# Designing a minibinder against a Nostocales helix-turn-helix regulator

The target is a helix-turn-helix transcriptional regulator from Nostocales, possibly a single domain of it.

Target sequence: MTKDQAVVISALEEDLLTLLYRRSLYGLEFVNAIKEASGGTRELGPGSLYPTLARLENNKLVTWRWGDEQIGPRRKYYDITPFGRATLENTWRFRRALLESPVETDSETFNPENESVTRKAQSLPSIIS

Starting minibinder: QLSDEEFKKIALEKVKKYAPDFEVKDDYTATVKKKVDQEEGNPYYEVIFKSKDGKDSVELYLSADGKLYSLMLTVNGKEYQVYDSYEQ

Computed backbone of the complex, before any changes:
């Protein structure tokens, strides 16, 4: 199955891909990173984490490998794929393009809701998935 | 919907499958707790079997239909993650 254009991703999918942009992570590391980055207010649990990782893998945005542990505990380490990296970068470019959108109108009326329009556009990715 | 006793039975089967060298003895305490993620997600279930002195235990997180999310052992107070994935 080939996809030659960017996939629209959910906010949580974007968060997990962002964490993977520079390094591999296993499950508990995602939880710890999200909690730390949010100042302790977000506690990602296995009921959201693992289904989300499964969707990312199914859409070919991440892969995984068993960790290099000799005996005992084994962990799945997740890596972003080239397609996942491109998808994430396109998402960031889109957000920047929305922020930098011209606001010219025929009436010269400035639009005081530009911030709200941006927030509304950011909430729409959940509708697609 | 699975009962606490069904979760305990499933959890013991997972321990035998993924951590066969760890023995859950008859005098271990057993707890089952339902948890719900802060963010959108399915409920999940924490099952813990713990020795009387608290030094040995196994902790499992299971989905609502009994699939394994994670399995961690504690042996002499030291933690060992045995399974950290979604069971297919």
């Amino acid at each position: 199955m080939t996809k030659d254009q960017a996939v629209v991703i959910s906010a949580l999918e974007e968060d997990l891909l962002t964490l993977l942009y520079r390094r591999s992570l296993y499950g508990l590391e995602f939880v710890n990173a999200i909690k730390e980055a949010s100042g302790g207010t977000r506690e990602l649990g296995p009921g959201s984490l693992y289904p989300t990782l499964a969707r990312l893998e199914n859409n070919k945005l991440v892969t995984w490998r068993w960790g290099d542990e000799q005996i005992g505990p084994r962990r799945k380490y997740y890596d972003i794929t080239p397609f996942g990296r491109a998808t994430l970068e396109n998402t960031w470019r889109f957000r920047r393009a929305l922020l930098e959108s011209p606001v010219e109108t025929d009436s010269e009326t400035f639009n005081p809701e530009n911030e709200s329009v941006t927030r509304k556009a950011q909430s729409l990715p959940s509708i697609i998935s | 919907q699975l009962s606490d006793e069904e979760f305990k039975k499933i959890a013991l089967e997972k321990v035998k499958k993924y951590a066969p060298d760890f023995e859950v003895k008859d005098d271990y305490t057993a707890t089952v707790k339902k948890k719900v993620d802060q963010e959108e997600g399915n409920p999940y279930y924490e099952v813990i079997f713990k020795s009387k002195d608290g030094k040995d235990s196994v902790e499992l997180y299971l989905s609502a239909d009994g699939k394994l999310y994670s399995l961690m052992l504690t042996v002499n107070g030291k933690e060992y993650q045995v399974y950290d994935s979604y069971e297919q």

Every structure and every effect on binding described here is a computed prediction, not a measurement.

## The binder's tail and fourth strand

What does p.Tyr86Asn do in the binder's C-terminal tail? Predicted affinity is higher, and the variant becomes the current lead. The tyrosine rests against the target's Tyr50. Asparagine instead meets the target's Ala54, hydrogen-bonds to Glu57 and Tyr78, and bonds through its backbone to Lys76. A compact amide seems to suit these polar neighbors, although the whole binder also repositions, which may contribute.

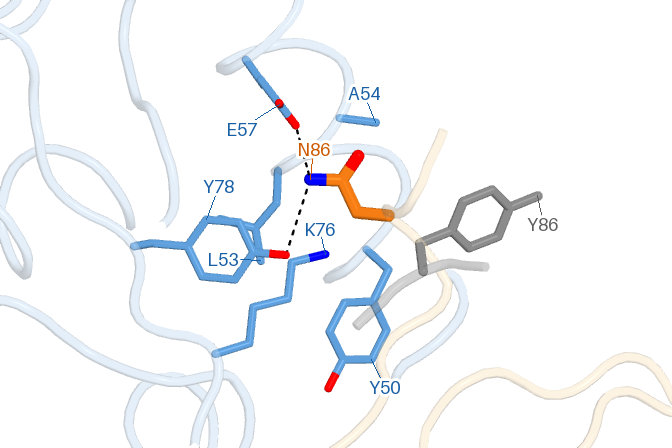
Here p.Tyr86Asn appears near the target's Tyr50, Glu57, Lys76 and Tyr78, with the old side chain gray, the new one orange and target residues blue. The close-ups each come from a single predicted structure, whose polar contacts are dashed; the text goes by what most predictions agree on, which may be fewer bonds.

How does p.Met72Glu fare on the binder's fourth strand? It is predicted to weaken binding. Methionine lies against the target's Leu28, whereas glutamate finds no consistent partner. A charged group is probably a poor replacement for a greasy one beside leucine.

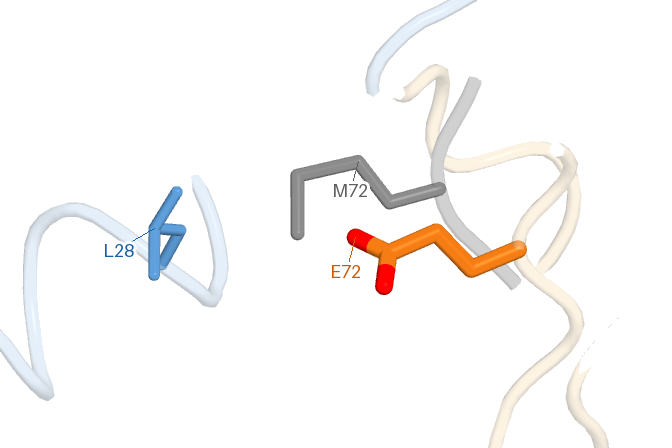
The p.Met72Glu substitution is shown with the target's Leu28.

## The acidic loop and the strand leading to the tail

What happens with p.Asp37Ser, in the binder's acidic loop? Predicted affinity is much lower. The aspartate hydrogen-bonds to the backbone of the target's Gly45 and Ser48, and to the Ser48 side chain. This is the start of a target helix, where exposed backbone NH groups generally welcome a negative charge. Serine is shorter and neutral, which may be why the variant has no reliable predicted placement.

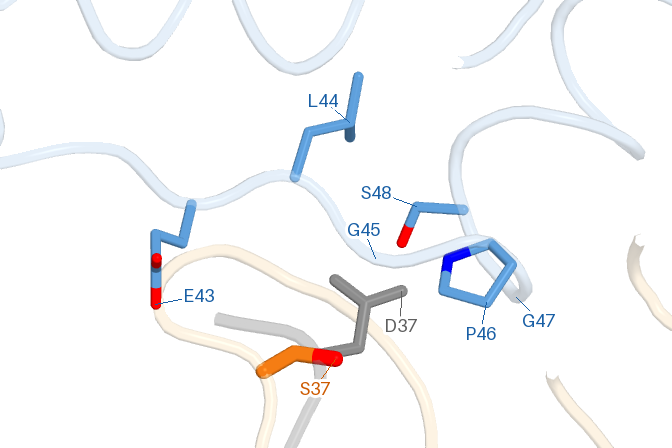
Overlaid on the earlier design's pose, p.Asp37Ser is shown beside target residues Glu43 through Ser48.

Back in the tail, what comes of p.Asn86Trp? The variant is expected to be a far weaker binder. Its position on the target is uncertain, so there are no new contacts to read. A bulky indole presumably cannot reproduce asparagine's bonds to the target's Glu57 and Tyr78.

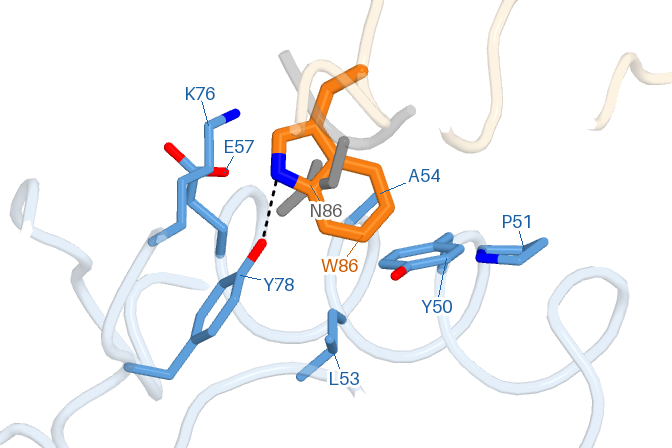
The p.Asn86Trp substitution is shown near the target's Tyr50, Ala54, Glu57 and Tyr78.

How does the acidic loop respond to p.Glu40Tyr? Predicted affinity drops sharply, and no dependable complex emerges. The glutamate only grazes the target's Gly47 and Ser48, so its contacts do not explain a loss this large.

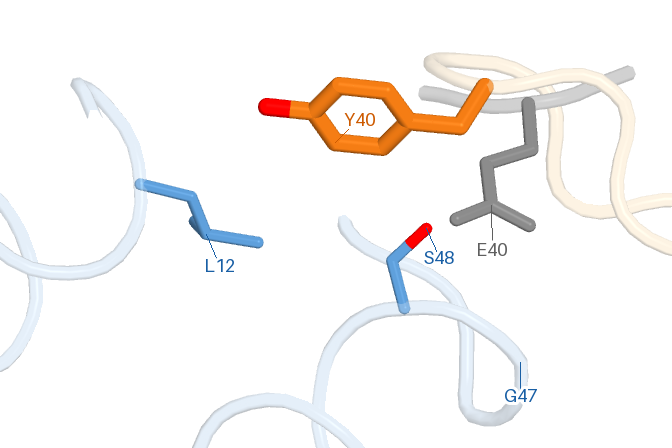
This view places p.Glu40Tyr alongside the target's Leu12, Gly47 and Ser48.

What about p.Gln81Ile on the binder's fifth strand? It is predicted to weaken binding greatly. In the current lead, glutamine lies against the target's Tyr26 and Gly27, hydrogen-bonds to Tyr50 and the Leu28 backbone, and pairs backbone to backbone with Lys76. Isoleucine has no polar side-chain atoms to offer, a plausible reason why the variant cannot be placed with confidence.

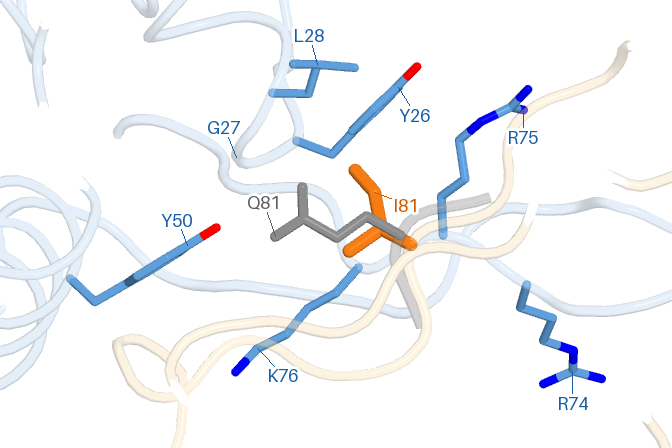
Superimposed on the earlier design's pose, p.Gln81Ile is shown with the target's Tyr26, Gly27, Leu28, Tyr50 and Lys76.

Where does p.Asn86Leu leave the design? Predicted affinity is far lower. Leucine merely brushes the target's Pro51 and Ala54, and the bonds to Glu57, Tyr78 and Lys76 disappear. Because leucine is fairly close to asparagine in size, the result suggests that polarity matters here as well as bulk.

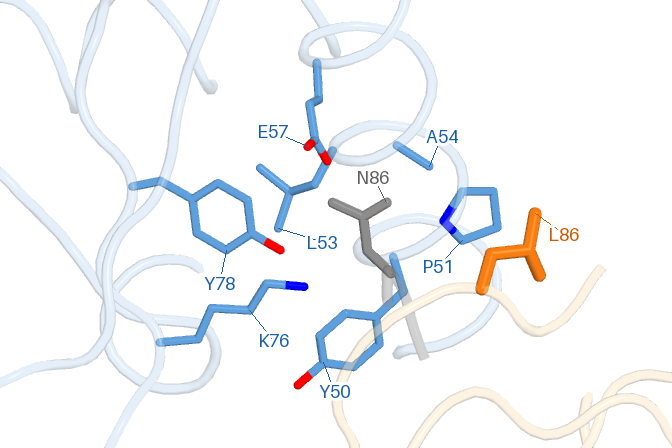
The p.Asn86Leu substitution is drawn with the target's Pro51, Ala54, Glu57, Lys76 and Tyr78.

## The loop facing the target's Arg42

What is the effect of p.Glu39Lys? A much weaker binder is expected. The binder's glutamate forms a salt bridge with the target's Arg42 and sits against Leu44 and Ser48. Lysine reverses the charge, likely turning attraction into repulsion, and the prediction yields no trustworthy arrangement of the two proteins.

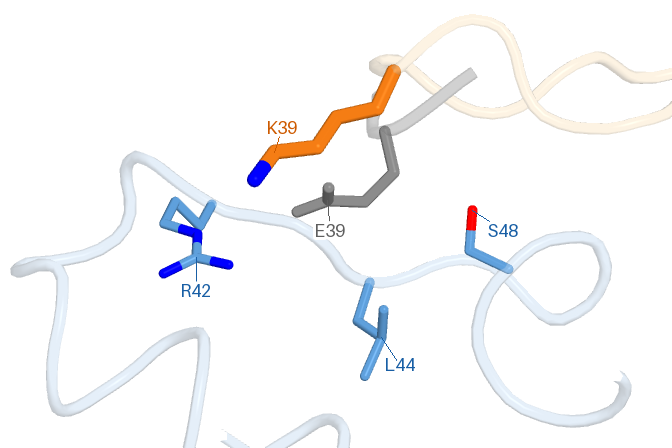
Here p.Glu39Lys is shown beside the target's Arg42, Leu44 and Ser48.

And what of p.Glu39Thr at the same position? This substitution, too, is predicted to weaken binding substantially. Threonine hardly reaches the target's Arg42, and farther away the binder's Gln81 loses its backbone pairing with the target's Lys76. Together, these two rounds suggest that avoiding repulsion is not enough: the position needs glutamate's charge, its reach, or both.

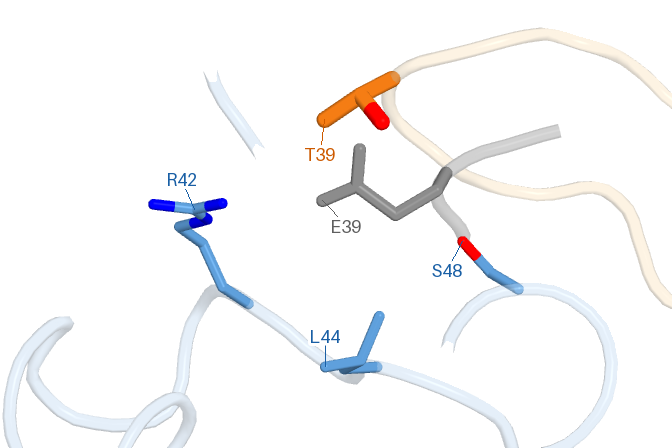
The p.Glu39Thr substitution appears with the target's Arg42, Leu44 and Ser48.

## Where the fifth strand meets the tail

How does p.Asp84Asn compare with the current lead? Its predicted affinity is lower. Both side chains touch the target's Tyr50 and hydrogen-bond to Tyr78, but only aspartate makes a salt bridge with Lys76. The two residues are nearly identical in shape, so the missing charge is the likeliest cause.

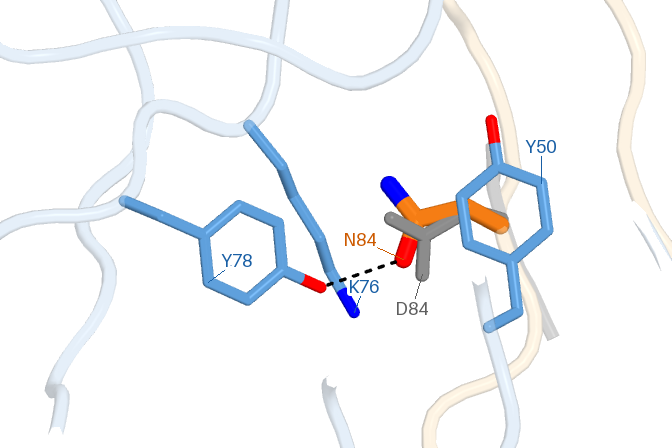
This close-up shows p.Asp84Asn with the target's Tyr50, Lys76 and Tyr78.

What does p.Ser85Val do next door? It is predicted to strengthen binding greatly, and it joins Asn86 in the current lead. Serine has only a glancing contact with the target's Tyr50, while valine hydrogen-bonds through its backbone to Lys76. The binder settles into a different position, with its Asp37 exchanging a bond to the target's Gly45 backbone for one to Gly47.

Any residue has a backbone, so valine's contribution is probably indirect. Its branched side chain favors an extended conformation, which may help this segment line up with the target's strand.

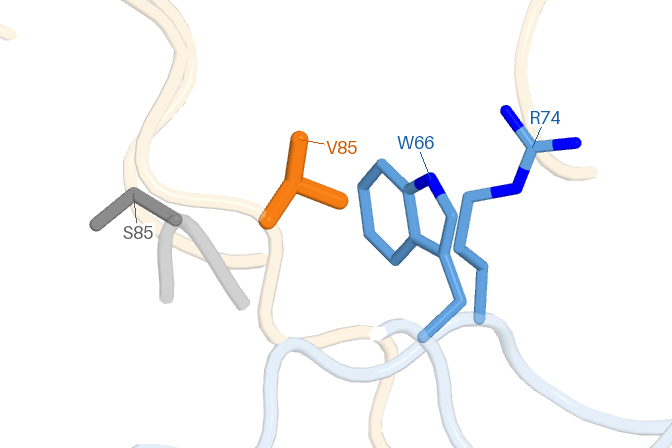
With the old binder overlaid on the new pose, p.Ser85Val is shown near the target's Trp66 and Arg74.

## Around the target's Pro46 and Pro51

What follows from p.Tyr44Asp on the binder's second strand? Predicted affinity falls steeply, and the docking becomes uncertain. Tyrosine rests on the target's Pro46, and aromatic rings are generally good partners for proline. A small, charged aspartate probably cannot cover that nonpolar surface.

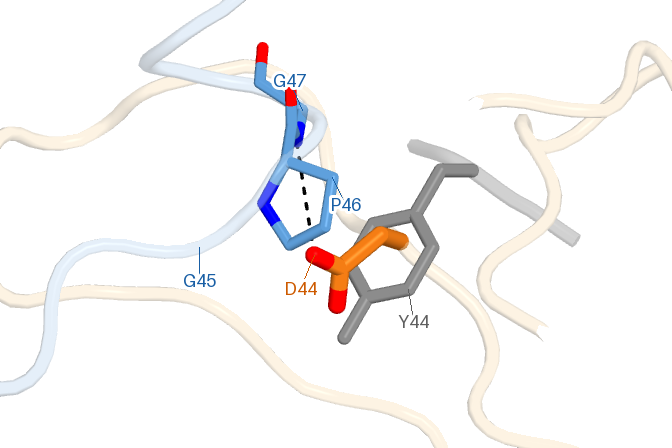
The p.Tyr44Asp substitution is shown beside the target's Gly45, Pro46 and Gly47.

What about p.Gln88Met at the tip of the binder's tail? Predicted affinity is essentially unchanged, and the current lead keeps its glutamine. That residue skims the target's Ala54, Glu57 and Lys76, whereas methionine settles against Pro51. A chain end is often mobile, which may be why the new contact earns so little.

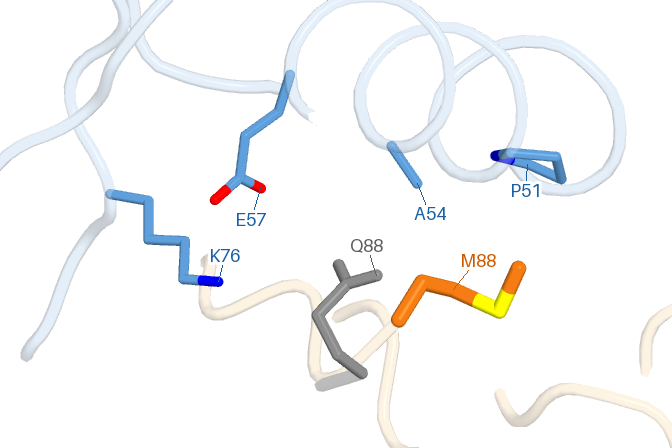
Here p.Gln88Met is drawn with the target's Pro51, Ala54, Glu57 and Lys76.

Returning to the acidic loop, how does p.Asp37Tyr fare? The variant is expected to be a much weaker binder. Aspartate now nestles against the target's Gly45 and Gly47 and hydrogen-bonds to Gly47 and Ser48, but tyrosine holds no lasting contact. As with serine, a hydroxyl appears to be no substitute for the carboxylate, and the ring may also be too large.

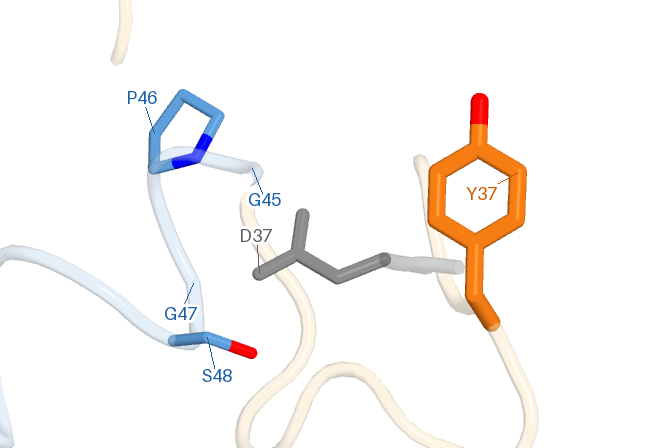
The p.Asp37Tyr substitution appears beside target residues Gly45 through Ser48.

What does p.Tyr69Leu do on the binder's fourth strand? It is predicted to weaken binding severely, leaving no convincing complex. The tyrosine spans the target's Pro46, Tyr50 and Pro51. Leucine is nonpolar but shorter and not flat, so this patch seems to need more than hydrophobicity alone.

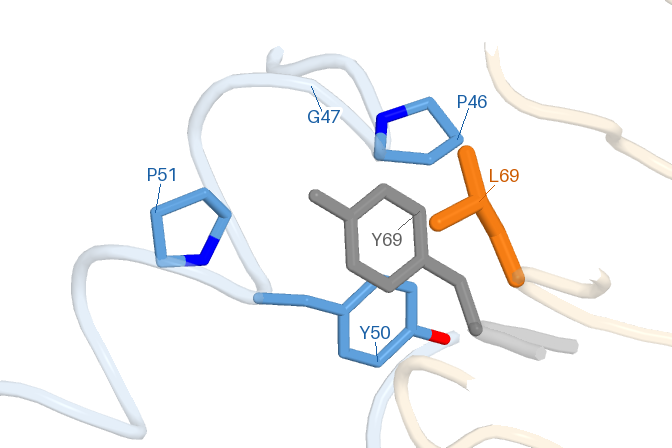
This view shows p.Tyr69Leu with the target's Pro46, Gly47, Tyr50 and Pro51.

And p.Tyr61Gly, on the binder's third strand? Predicted affinity is far lower, again without a reliable placement. This tyrosine also leans on the target's Pro46. Glycine removes the side chain entirely and tends to destabilize strands, so the loss could reflect the binder's fold as well as the missing contact.

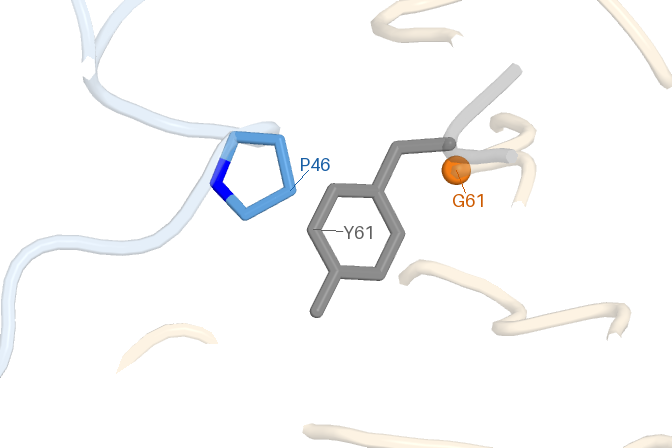
The p.Tyr61Gly substitution is shown with the target's Pro46.

## The tail and loop along the target's helix

What happens when p.Asn86Tyr restores the starting residue, now beside Val85? A far weaker binder is expected. In the current lead, Asn86 hydrogen-bonds to the target's Tyr78 and Tyr50 backbone, and its own backbone bonds to Lys76. Tyrosine trades these for surface contact with Tyr50, Pro51 and Ala54, while the binder's Val82 loses its hold on the target's Leu28 and Arg75. The comparison indicates that Asn86 still matters after the binder's repositioning.

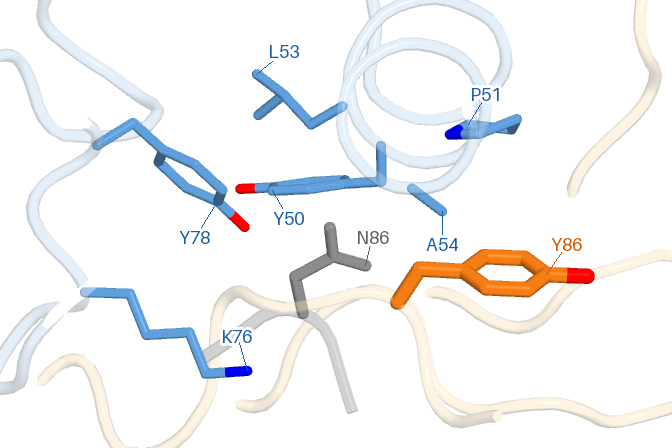
Here p.Asn86Tyr is drawn with the target's Tyr50, Pro51, Ala54, Lys76 and Tyr78.

How does p.Asp37Glu turn out? Predicted affinity stays about level, and the current lead retains aspartate. Glutamate reproduces the contacts with the target's Gly45, Gly47 and Ser48, although the binder's Glu39 loses its salt bridge to the target's Arg42 and its backbone bond to Ser48. Set beside serine and tyrosine, this points to the carboxylate as the key feature, with some latitude in length.

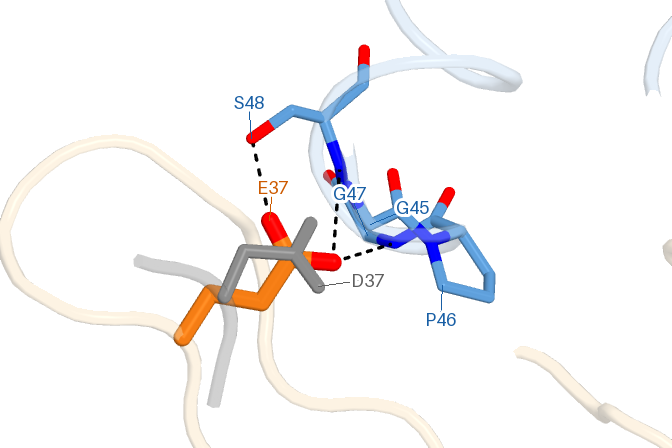
The p.Asp37Glu substitution is shown beside target residues Gly45 through Ser48.

What does p.Gln88Leu bring to the tip of the tail? It makes no real difference to predicted affinity and is not carried forward. Leucine lies against the target's Pro51 and Ala54, which is closer contact than glutamine manages. Meanwhile, the binder's Val85 gains a contact with the target's Arg74 but loses its backbone bond to Lys76. As with methionine, extra nonpolar contact here brings no net benefit.

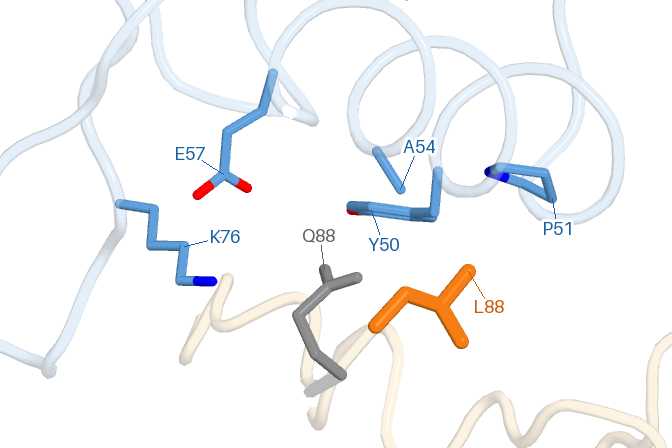
This close-up shows p.Gln88Leu with the target's Tyr50, Pro51, Ala54, Glu57 and Lys76.

## What this target wants from a binder

The best design overall carries p.Ser85Val + p.Tyr86Asn. It is expected to be a much stronger binder than the starting design, and its interface is predicted with confidence.

Final sequence: QLSDEEFKKIALEKVKKYAPDFEVKDDYTATVKKKVDQEEGNPYYEVIFKSKDGKDSVELYLSADGKLYSLMLTVNGKEYQVYDVNEQ

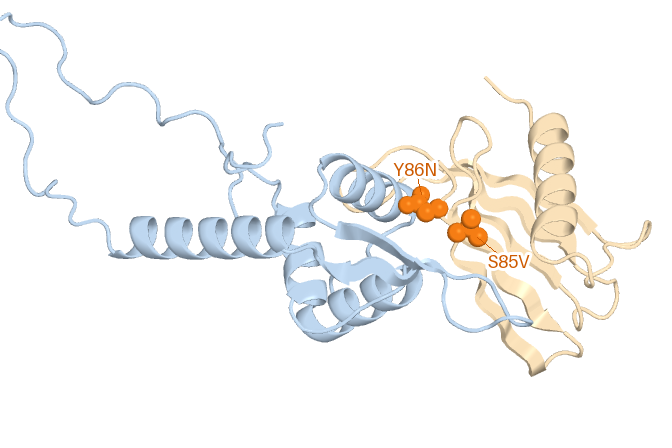
The whole final complex is shown with the target pale blue, the binder pale orange and the side chains that differ from the start as orange spheres.

The predictions favor an acidic binder loop at the start of the target helix that contains Gly47 and Ser48. Binder position 37 needs a carboxylate, either aspartate or glutamate. Glu39, facing the target's Arg42, is preferred to lysine or threonine, and Glu40 to tyrosine, though the reason for the latter is unclear.

They also favor keeping the binder's Tyr44, Tyr61 and Tyr69 around the target's Pro46, with Tyr69 extending to Tyr50 and Pro51. Each smaller replacement tried is predicted to be very costly. Nearby, methionine is preferred to glutamate at binder position 72.

Along the fifth strand and tail, the predictions favor a segment that can form backbone hydrogen bonds with the target's Arg74, Arg75 and Lys76. The preferred binder residues are glutamine at 81, aspartate at 84, valine at 85 and a small, polar asparagine at 86. The choices at 81 and 84 were tested only before the binder's second repositioning, but in the final complex Asp84 remains central, contacting the target's Tyr26, Gly27, Leu28 and Tyr50 as well. Position 88 accepts glutamine, methionine or leucine about equally.

The changes to avoid, on these predictions, are removing the interface's negative charges, shrinking the tyrosines around the target's Pro46, and putting a hydrophobic or aromatic side chain at binder position 86.